Mutating a minibinder against the acetylase RimI

The starting design is a 75-residue minibinder of three helices, set against RimI from Bacteroidota, the acetylase of ribosomal protein S18.

Target sequence: MKQSQLSLSYSQCQASDLDALVQISQDTFRAAFEKDNDPKDFEAYMSSAFNKVRLSEELGNADSLFYFVLEDNHLVGYFKLNLGEAQTDVKDPNAMELERIYVQSSHQGKGIGAAMLHKVVALARNRALDYLWLGVWERNPGAIRFYERYGFQKFGTHPYYIGKDKQTDWLLRLDL

Starting binder sequence: MSEEVEKLFKEVLEEAKKIFEEFGDSPSIESAVMYYEFYRSVSKLRDKKSDETLMRLLKMLLRGFREAAEELKKQ

In silico complex, binder last:
């Protein structure tokens, strides 16, 4: 029987990790779309949605931090952190944004998401930042409750448009 | 952008809203969360892709959401 405590390691992505980052970014959608579509159409579709050039630009930006998450030397997830002007909203130099957090489906339900969040908090504290923040769609109550359990509180909203429809993210922050 | 593309954007969004209203607390909601994030990515491509390409992407997303809804109903 494995111990209840997870044994995870974290590796900051470098420019040389671009192909691996592209691969894990695509894994989220692979089963749902690849099976039901012509392989050429799926590949073109994924290229449109996961632009390698944009990921390369982000990896080259000192304020965009990508981390691989490994369990027993196997990649099980990643997260993306933004500082300074790389933040998608707020732009507070004393804050860090958690923009993306992903756990592979085969490894979900093992507490990996919570462990990753604890690591992100530690990274923000090691930088002596004032708070960690994120955006979450207002209609995603499960995610909102998850972050509220870890002490995040709503401090604003971020509107965006999908066509003519206005949607709203809640902005949640954890004071450090 | 054509009226047909706008209609599909709205149709996908309405499907997503229904799923999260009914199943938002399900431990199995993760597929719908991933589809919604992909939908947001497609929205950012509005000015970069043809209406035909956007229509194909949106129809694929609509199918994905509907399949996710059916799987959630079985649980």
């Amino acid at each position: 029987m494995k111990q209840s405590q997870l044994s995870l390691s974290y590796s900051q992505c470098q420019a040389s990790d671009l192909d691996a980052l592209v691969q894990i970014s695509q894994d989220t959608f692979r089963a749902a779309f690849e099976k039901d579509n012509d392989p050429k159409d799926f590949e073109a579709y994924m290229s449109s949605a996961f632009n390698k050039v944009r990921l390369s630009e982000e990896l080259g930006n000192a304020d965009s931090l990508f981390y691989f998450v490994l369990e027993d030397n196997h990649l099980v997830g990643y997260f993306k952190l933004n500082l300074g002007e790389a933040q998608t909203d707020v732009k507070d130099p004393n804050a860090m944004e958690l923009e993306r957090i992903y756990v592979q489906s085969s490894h979900q339900g093992k507490g990996i998401g919570a462990a990753m969040l604890h690591k992100v908090v530690a990274l923000a504290r090691n930088r002596a930042l004032d708070y960690l923040w994120l955006g979450v769609w207002e209609r995603n109550p499960g995610a909102i409750r998850f972050y509220e359990r870890y002490g995040f509180q709503k401090f604003g909203t971020h509107p965006y448009y999908i066509g003519k429809d206005k949607q709203t993210d809640w902005l949640l922050r954890l004071d450090l | 952008m054509s009226e047909e593309v706008e209609k599909l954007f709205k149709e996908v969004l309405e499907e997503a809203k229904k799923i999260f209203e009914e199943f938002g607390d399900s431990p199995s909601i993760e597929s719908a969360v991933m589809y919604y994030e992909f939908y947001r990515s497609v929205s950012k491509l509005r000015d970069k892709k043809s209406d035909e390409t956007l229509m194909r992407l949106l129809k694929m997303l609509l199918r994905g959401f509907r399949e996710a809804a059916e799987e959630l109903k079985k649980q």

The binder's first helix lies along the target's Trp137, Arg139 and Ile162. Its second reaches from the target's strand residues Trp137 and Tyr160 to an aromatic patch of Phe29, Phe33 and Tyr45, which the third helix also meets. Everything said here about binding comes from computed structures and predictions, not from measurement. Each mutant is made from the running best, initially the starting design, and compared with it.

1. What does threonine do in place of Met34, a second-helix residue resting on the target's Thr28? The mutant is expected to be a stronger binder and becomes the running best. Thr34 sits against the target's Ala32, and its shorter side chain may fit more easily beside that helix.

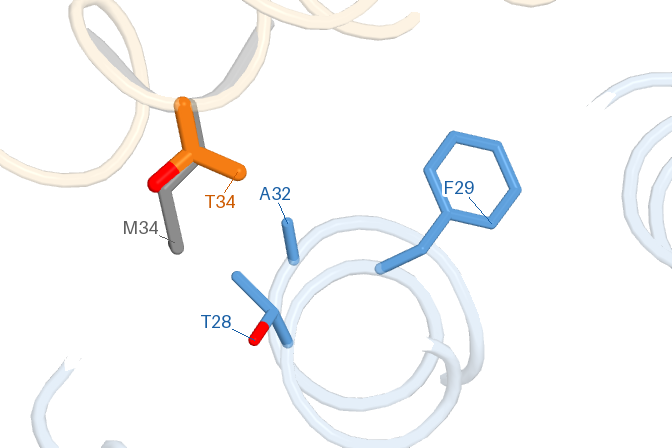
Threonine in place of Met34 near the target's Thr28, Phe29 and Ala32, with the old side chain gray, the new one orange and target residues blue. Here and below, any dashes link polar atoms that lie close in one sampled model; the text counts only contacts that most of the models share.

2. What follows from glutamate in place of Lys17 and lysine in place of Arg40? Lys17, in the first helix, touches the target's Trp137 and like-charged Arg139; Arg40, in the second, touches the target's Tyr160 and forms a salt bridge with Asp169. The modelled interface deteriorates sharply. Glu17 gains a salt bridge to Arg139 and Lys40 keeps the one to Asp169, but binder Phe20 leaves Arg139 and binder Gly24 loses its backbone hydrogen bond to target Gly142. Such losses may outweigh the new charge pair.

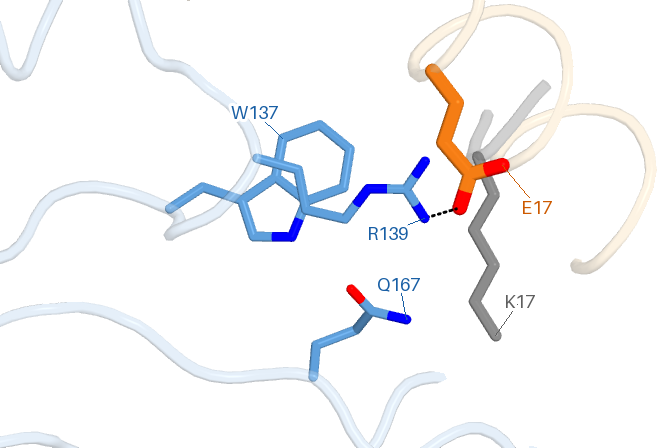
Glutamate in place of Lys17, with the target's Trp137, Arg139 and Gln167.

3. How does phenylalanine fare in place of Tyr36, which from the second helix both contacts and hydrogen-bonds to the target's Trp137 and Tyr160? It is predicted to diminish binding. Only the contact with Trp137 remains, so losing the hydroxyl's bonds together with the packing against Tyr160 is the likely cost.

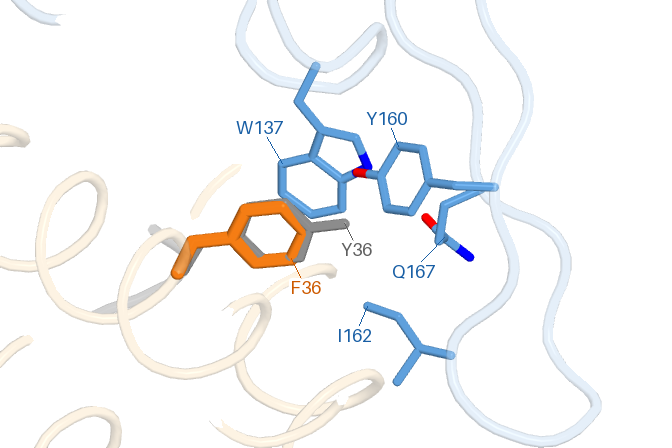
Phenylalanine in place of Tyr36, with the target's Trp137, Tyr160, Ile162 and Gln167.

4. What if phenylalanine in place of Tyr36 comes with asparagine in place of Tyr39, which leans on the target's Ile162? This mutant is expected to be a far weaker binder. It cannot be placed reliably on the target, so its contacts are unknown, though a small polar residue is plausibly a poor partner for isoleucine.

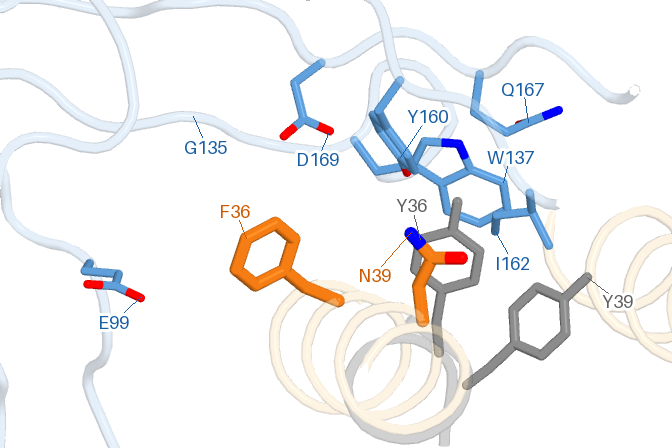
Phenylalanine in place of Tyr36 and asparagine in place of Tyr39, overlaid on the earlier pose near the target's Trp137, Tyr160 and Ile162.

5. What about glutamine in place of Lys17, beside the target's Trp137 and Arg139, plus tyrosine in place of Glu30, a second-helix residue grazing the target's Gln108? The pair is predicted to be very damaging. Tyr30 settles against Gln108, but Gln17 keeps only Trp137. Binder Phe20 and Gly24 again lose their links to target Arg139 and Gly142, which may explain the decline.

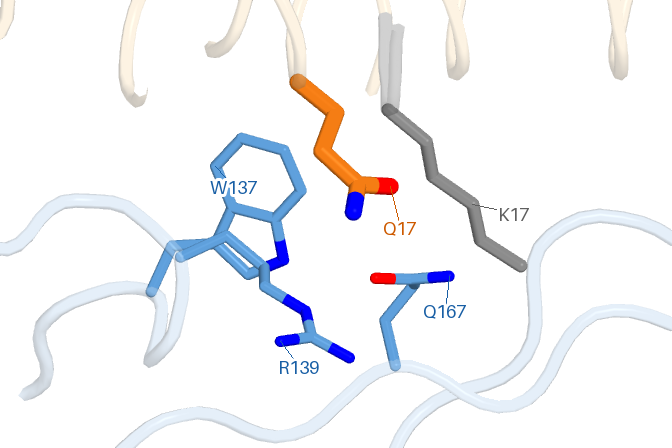
Glutamine in place of Lys17, with the target's Trp137, Arg139 and Gln167.

6. What happens with valine in place of Tyr35, a second-helix residue that covers the target's Ala32 and Phe33 and hydrogen-bonds to the Ala32 backbone? It is expected to hurt greatly. Val35 reaches only Phe33, suggesting that it is too short to span both residues as a ring does.

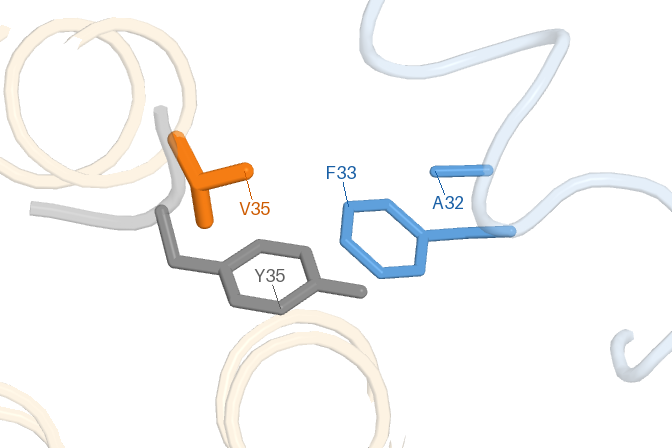
Valine in place of Tyr35, with the target's Ala32 and Phe33.

7. How does glutamate in place of Lys17 do alongside alanine in place of Glu30? The lysine lies on the target's Trp137 and Arg139, while Glu30 only brushes its Gln108. The mutant is expected to be a weaker binder. Ala30 stays marginal and Glu17 pairs with Arg139, which again loses binder Phe20. Replacing Lys17 may disturb that packing, although no mutant changes it alone.

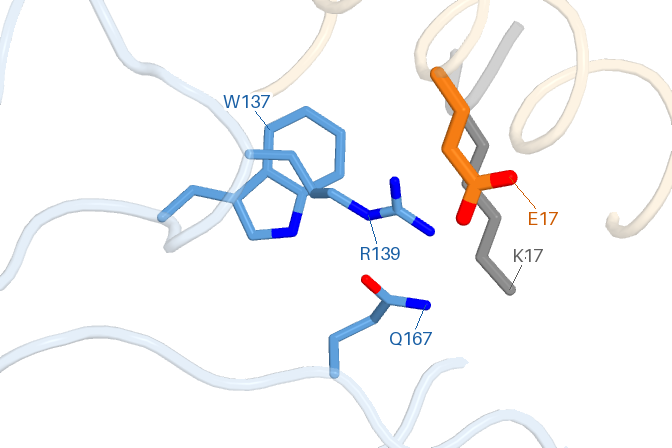
Glutamate in place of Lys17, beside the target's Trp137, Arg139 and Gln167.

8. What is the effect of proline in place of Lys10, which scarcely reaches the target's Asp165? The modelled interface deteriorates. Pro10 makes the same faint contact, so the contacts offer no explanation. Proline lacks a backbone amide hydrogen and may unsettle the first helix.

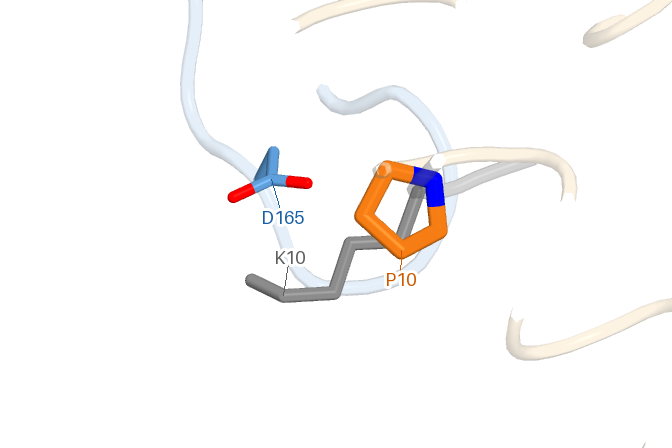
Proline in place of Lys10, with the target's Asp165.

9. What comes of alanine in place of Tyr35 and histidine in place of Phe38? Tyr35 covers the target's Ala32 and Phe33, and Phe38, one turn along, nestles among its Phe29, Phe33, Tyr45 and Phe50. Together they are predicted to diminish binding severely. No trustworthy bound arrangement emerges, but removing two large rings probably leaves the aromatic patch poorly covered.

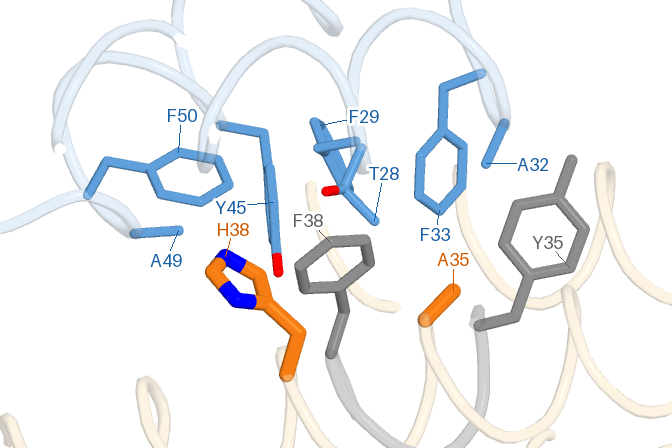
Histidine in place of Phe38 and alanine in place of Tyr35, overlaid on the earlier pose near the target's Phe29, Ala32, Phe33, Tyr45 and Phe50.

10. What do glycine in place of Ser41 and phenylalanine in place of Lys49 bring? Ser41, in the second helix, has no lasting target contact, and Lys49, in a loop, touches the target's Ser48. They are predicted to boost binding, and both are carried forward. Phe49 spreads over the target's Ala44, Tyr45 and Ser48, while Gly41 just grazes Tyr45. Broader nonpolar contact is a plausible reason, though neither mutation is tested alone.

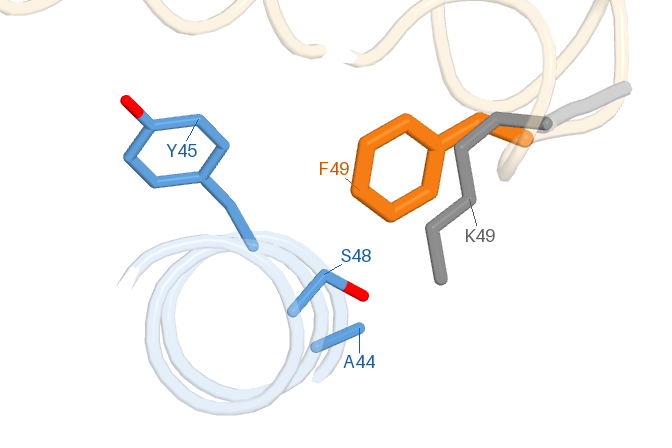
Phenylalanine in place of Lys49, with the old binder overlaid on the new pose near the target's Ala44, Tyr45 and Ser48.

11. What about leucine in place of Tyr39, on the target's Ile162, with lysine in place of Glu67, a third-helix residue near the target's like-charged Asp36? The modelled interface improves, and this mutant becomes the running best. Leu39 keeps the Ile162 contact, Lys67 has no steady partner, and binder Glu6 gains a hydrogen bond to the backbone of target Lys164. Relief of charge repulsion, a better hydrophobic fit or both could contribute.

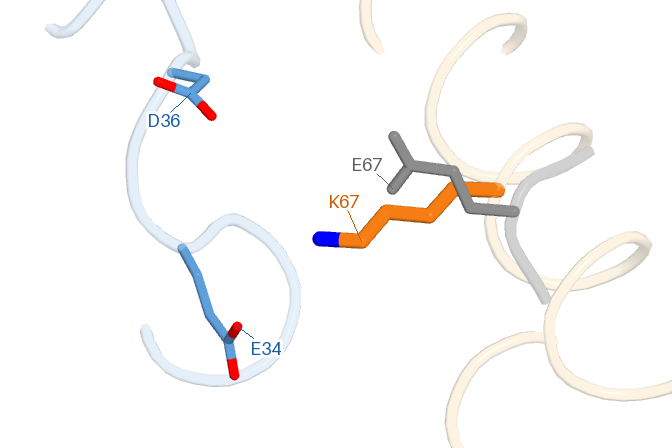
Lysine in place of Glu67, with the target's Glu34 and Asp36.

12. How does the design take lysine in place of Leu13 and tryptophan in place of Gly41? Leu13, in the first helix, contacts the target's Ile162, Asp165 and Gln167, and Gly41 skims its Tyr45. The mutant is expected to be a much weaker binder. Lys13 keeps only Asp165, now with a salt bridge, and Trp41 reaches target Phe50, while binder Phe38 loses target Tyr45. Lost packing and crowding by tryptophan are both possible causes.

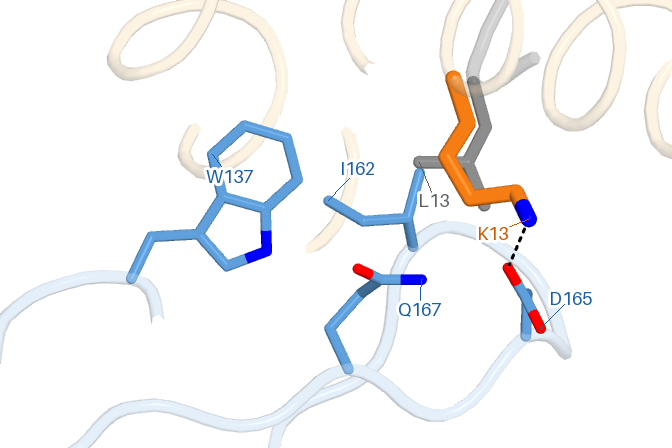
Lysine in place of Leu13, with the target's Trp137, Ile162, Asp165 and Gln167.

13. What results from asparagine in place of Ser28, a loop residue without steady target contact, and phenylalanine in place of Leu39, on the target's Ile162? They are predicted to be tolerated, with no real change, and are not kept. Asn28 finds no partner and Phe39 still meets Ile162, which seems to accept several large hydrophobic side chains.

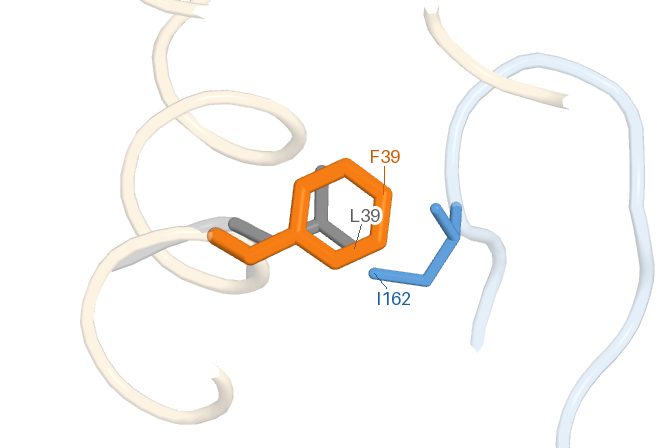
Phenylalanine in place of Leu39, with the target's Ile162.

14. What happens with leucine in place of Ala16, at the edge of the target's Trp137, and tyrosine in place of Leu61, a third-helix residue on the target's Phe33? The modelled interface deteriorates greatly. Leu16 adds little, while Tyr61 contacts the target's Phe29 and Phe33 and hydrogen-bonds to its Tyr45. However, binder Gly24 and Tyr36 lose their bonds to target Gly142 and Tyr160, suggesting that the added bulk shifts the binder.

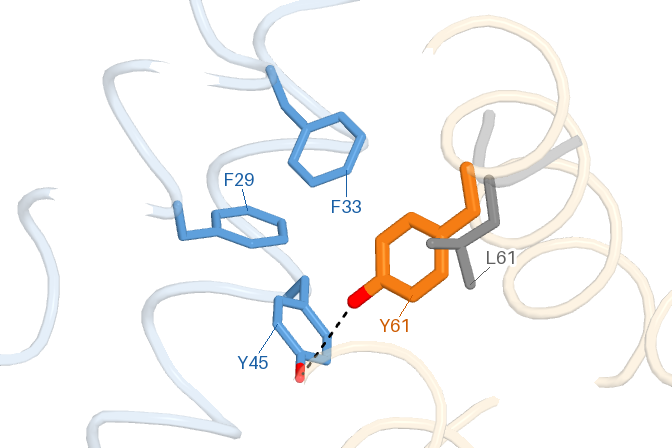
Tyrosine in place of Leu61, with the target's Phe29, Phe33 and Tyr45.

15. How does glutamine do in place of Leu13, against the target's Ile162, Asp165 and Gln167? It is expected to hurt. Gln13 keeps Ile162 and hydrogen-bonds to Gln167, but leaves Asp165, and binder Tyr36 loses its bond to target Trp137. As with lysine, a new polar link seems a poor exchange for leucine's packing.

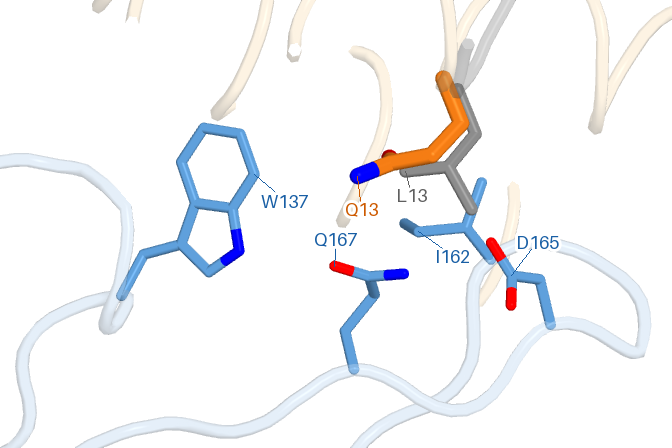
Glutamine in place of Leu13, with the target's Trp137, Ile162, Asp165 and Gln167.

16. What about glutamate in place of Phe20 with phenylalanine in place of Tyr36? Phe20, in the first helix, lies across the target's Trp137, Arg139 and Asn140, and Tyr36 bonds to its Trp137 and Tyr160. The combination is predicted to be highly damaging. Both positions keep their neighbours, though the hydroxyl's bonds are gone. A likely cost is placing a charge where a ring covered Trp137.

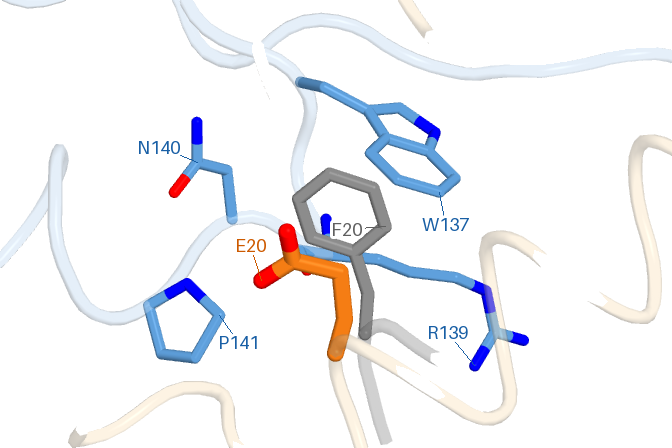
Glutamate in place of Phe20, with the target's Trp137, Arg139, Asn140 and Pro141.

17. What does phenylalanine in place of Tyr36 do alone in this running best, where tyrosine still bonds to the target's Trp137 and Tyr160? Predicted binding is about unchanged, and tyrosine stays. Unlike in mutant 3, the ring keeps contact with both residues, so packing may matter more than the hydroxyl. This also points to Glu20 as the main problem in mutant 16.

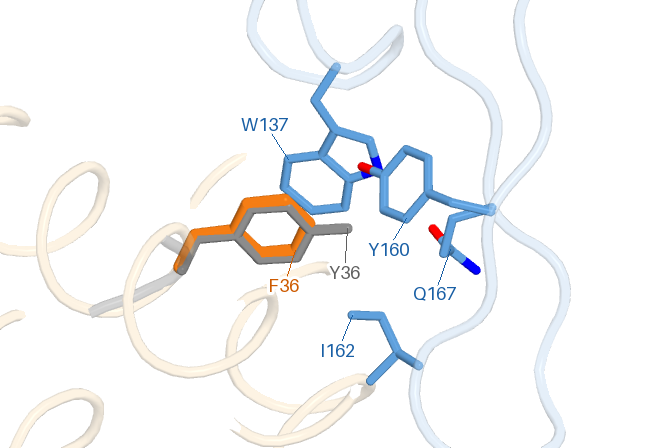
Phenylalanine in place of Tyr36, beside the target's Trp137, Tyr160, Ile162 and Gln167.

18. What follows from phenylalanine in place of Tyr35, on the target's Ala32 and Phe33, and valine in place of Phe38, among its Phe29, Phe33, Phe42 and Tyr45? The modelled interface holds about level, and neither is kept. Phe35 gives up the backbone hydrogen bond but retains both neighbours, and Val38 loses only Phe42. Preserved hydrophobic cover probably suffices.

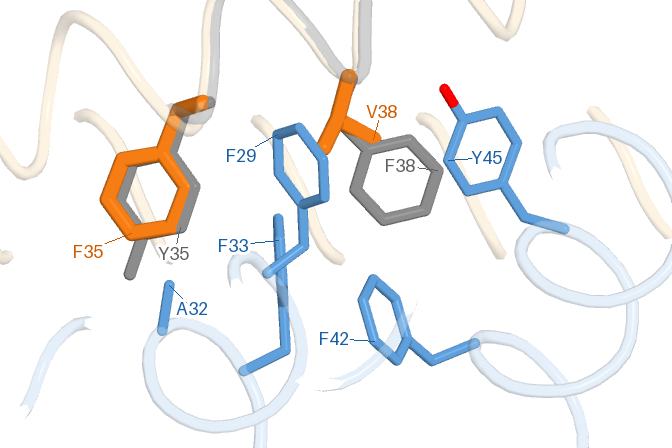
Valine in place of Phe38 and phenylalanine in place of Tyr35, with the target's Phe29, Ala32, Phe33, Phe42 and Tyr45.

The best design overall is mutant 11, carrying Thr34, Leu39, Gly41, Phe49 and Lys67. Its interface is confidently predicted, and it is expected to be a far stronger binder than the starting design.

Final binder sequence: MSEEVEKLFKEVLEEAKKIFEEFGDSPSIESAVTYYEFLRGVSKLRDKFSDETLMRLLKMLLRGFRKAAEELKKQ

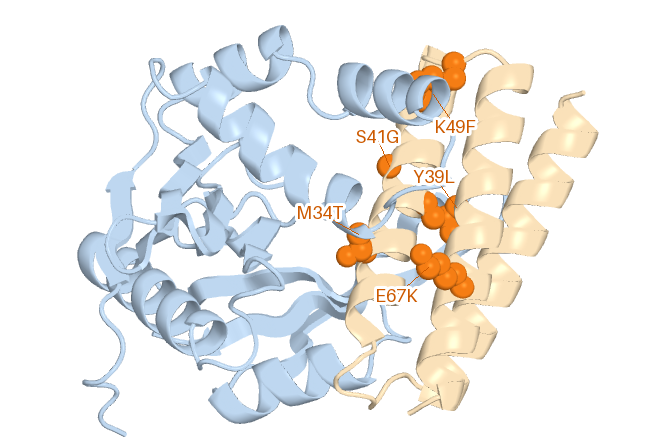
The whole final complex, with the target pale blue, the binder pale orange and side chains that differ from the start as orange spheres.

The predictions favor hydrophobic cover over two regions of this target. Around the target's Trp137, Tyr160 and Ile162, that means leucine at binder position 13, aromatic rings at 20 and 36, and a sizeable hydrophobic residue at 39. On the target's helical face, it means a ring at binder position 35, a nonpolar residue at 38 and the compact threonine at 34. Phenylalanine at 49 with glycine at 41 is favored as a pair, as is lysine at 67 with leucine at 39.

The predictions also favor keeping the binder's Lys17, despite the nearby positive charge, and the backbone bond from its Gly24 to target Gly142. They argue against proline in the first helix, polar replacements at 13 and 20, and, from paired mutations only, polar residues at 38 and 39 or extra bulk at 16, 41 and 61. In these models, a new salt bridge or hydrogen bond seldom makes up for lost packing.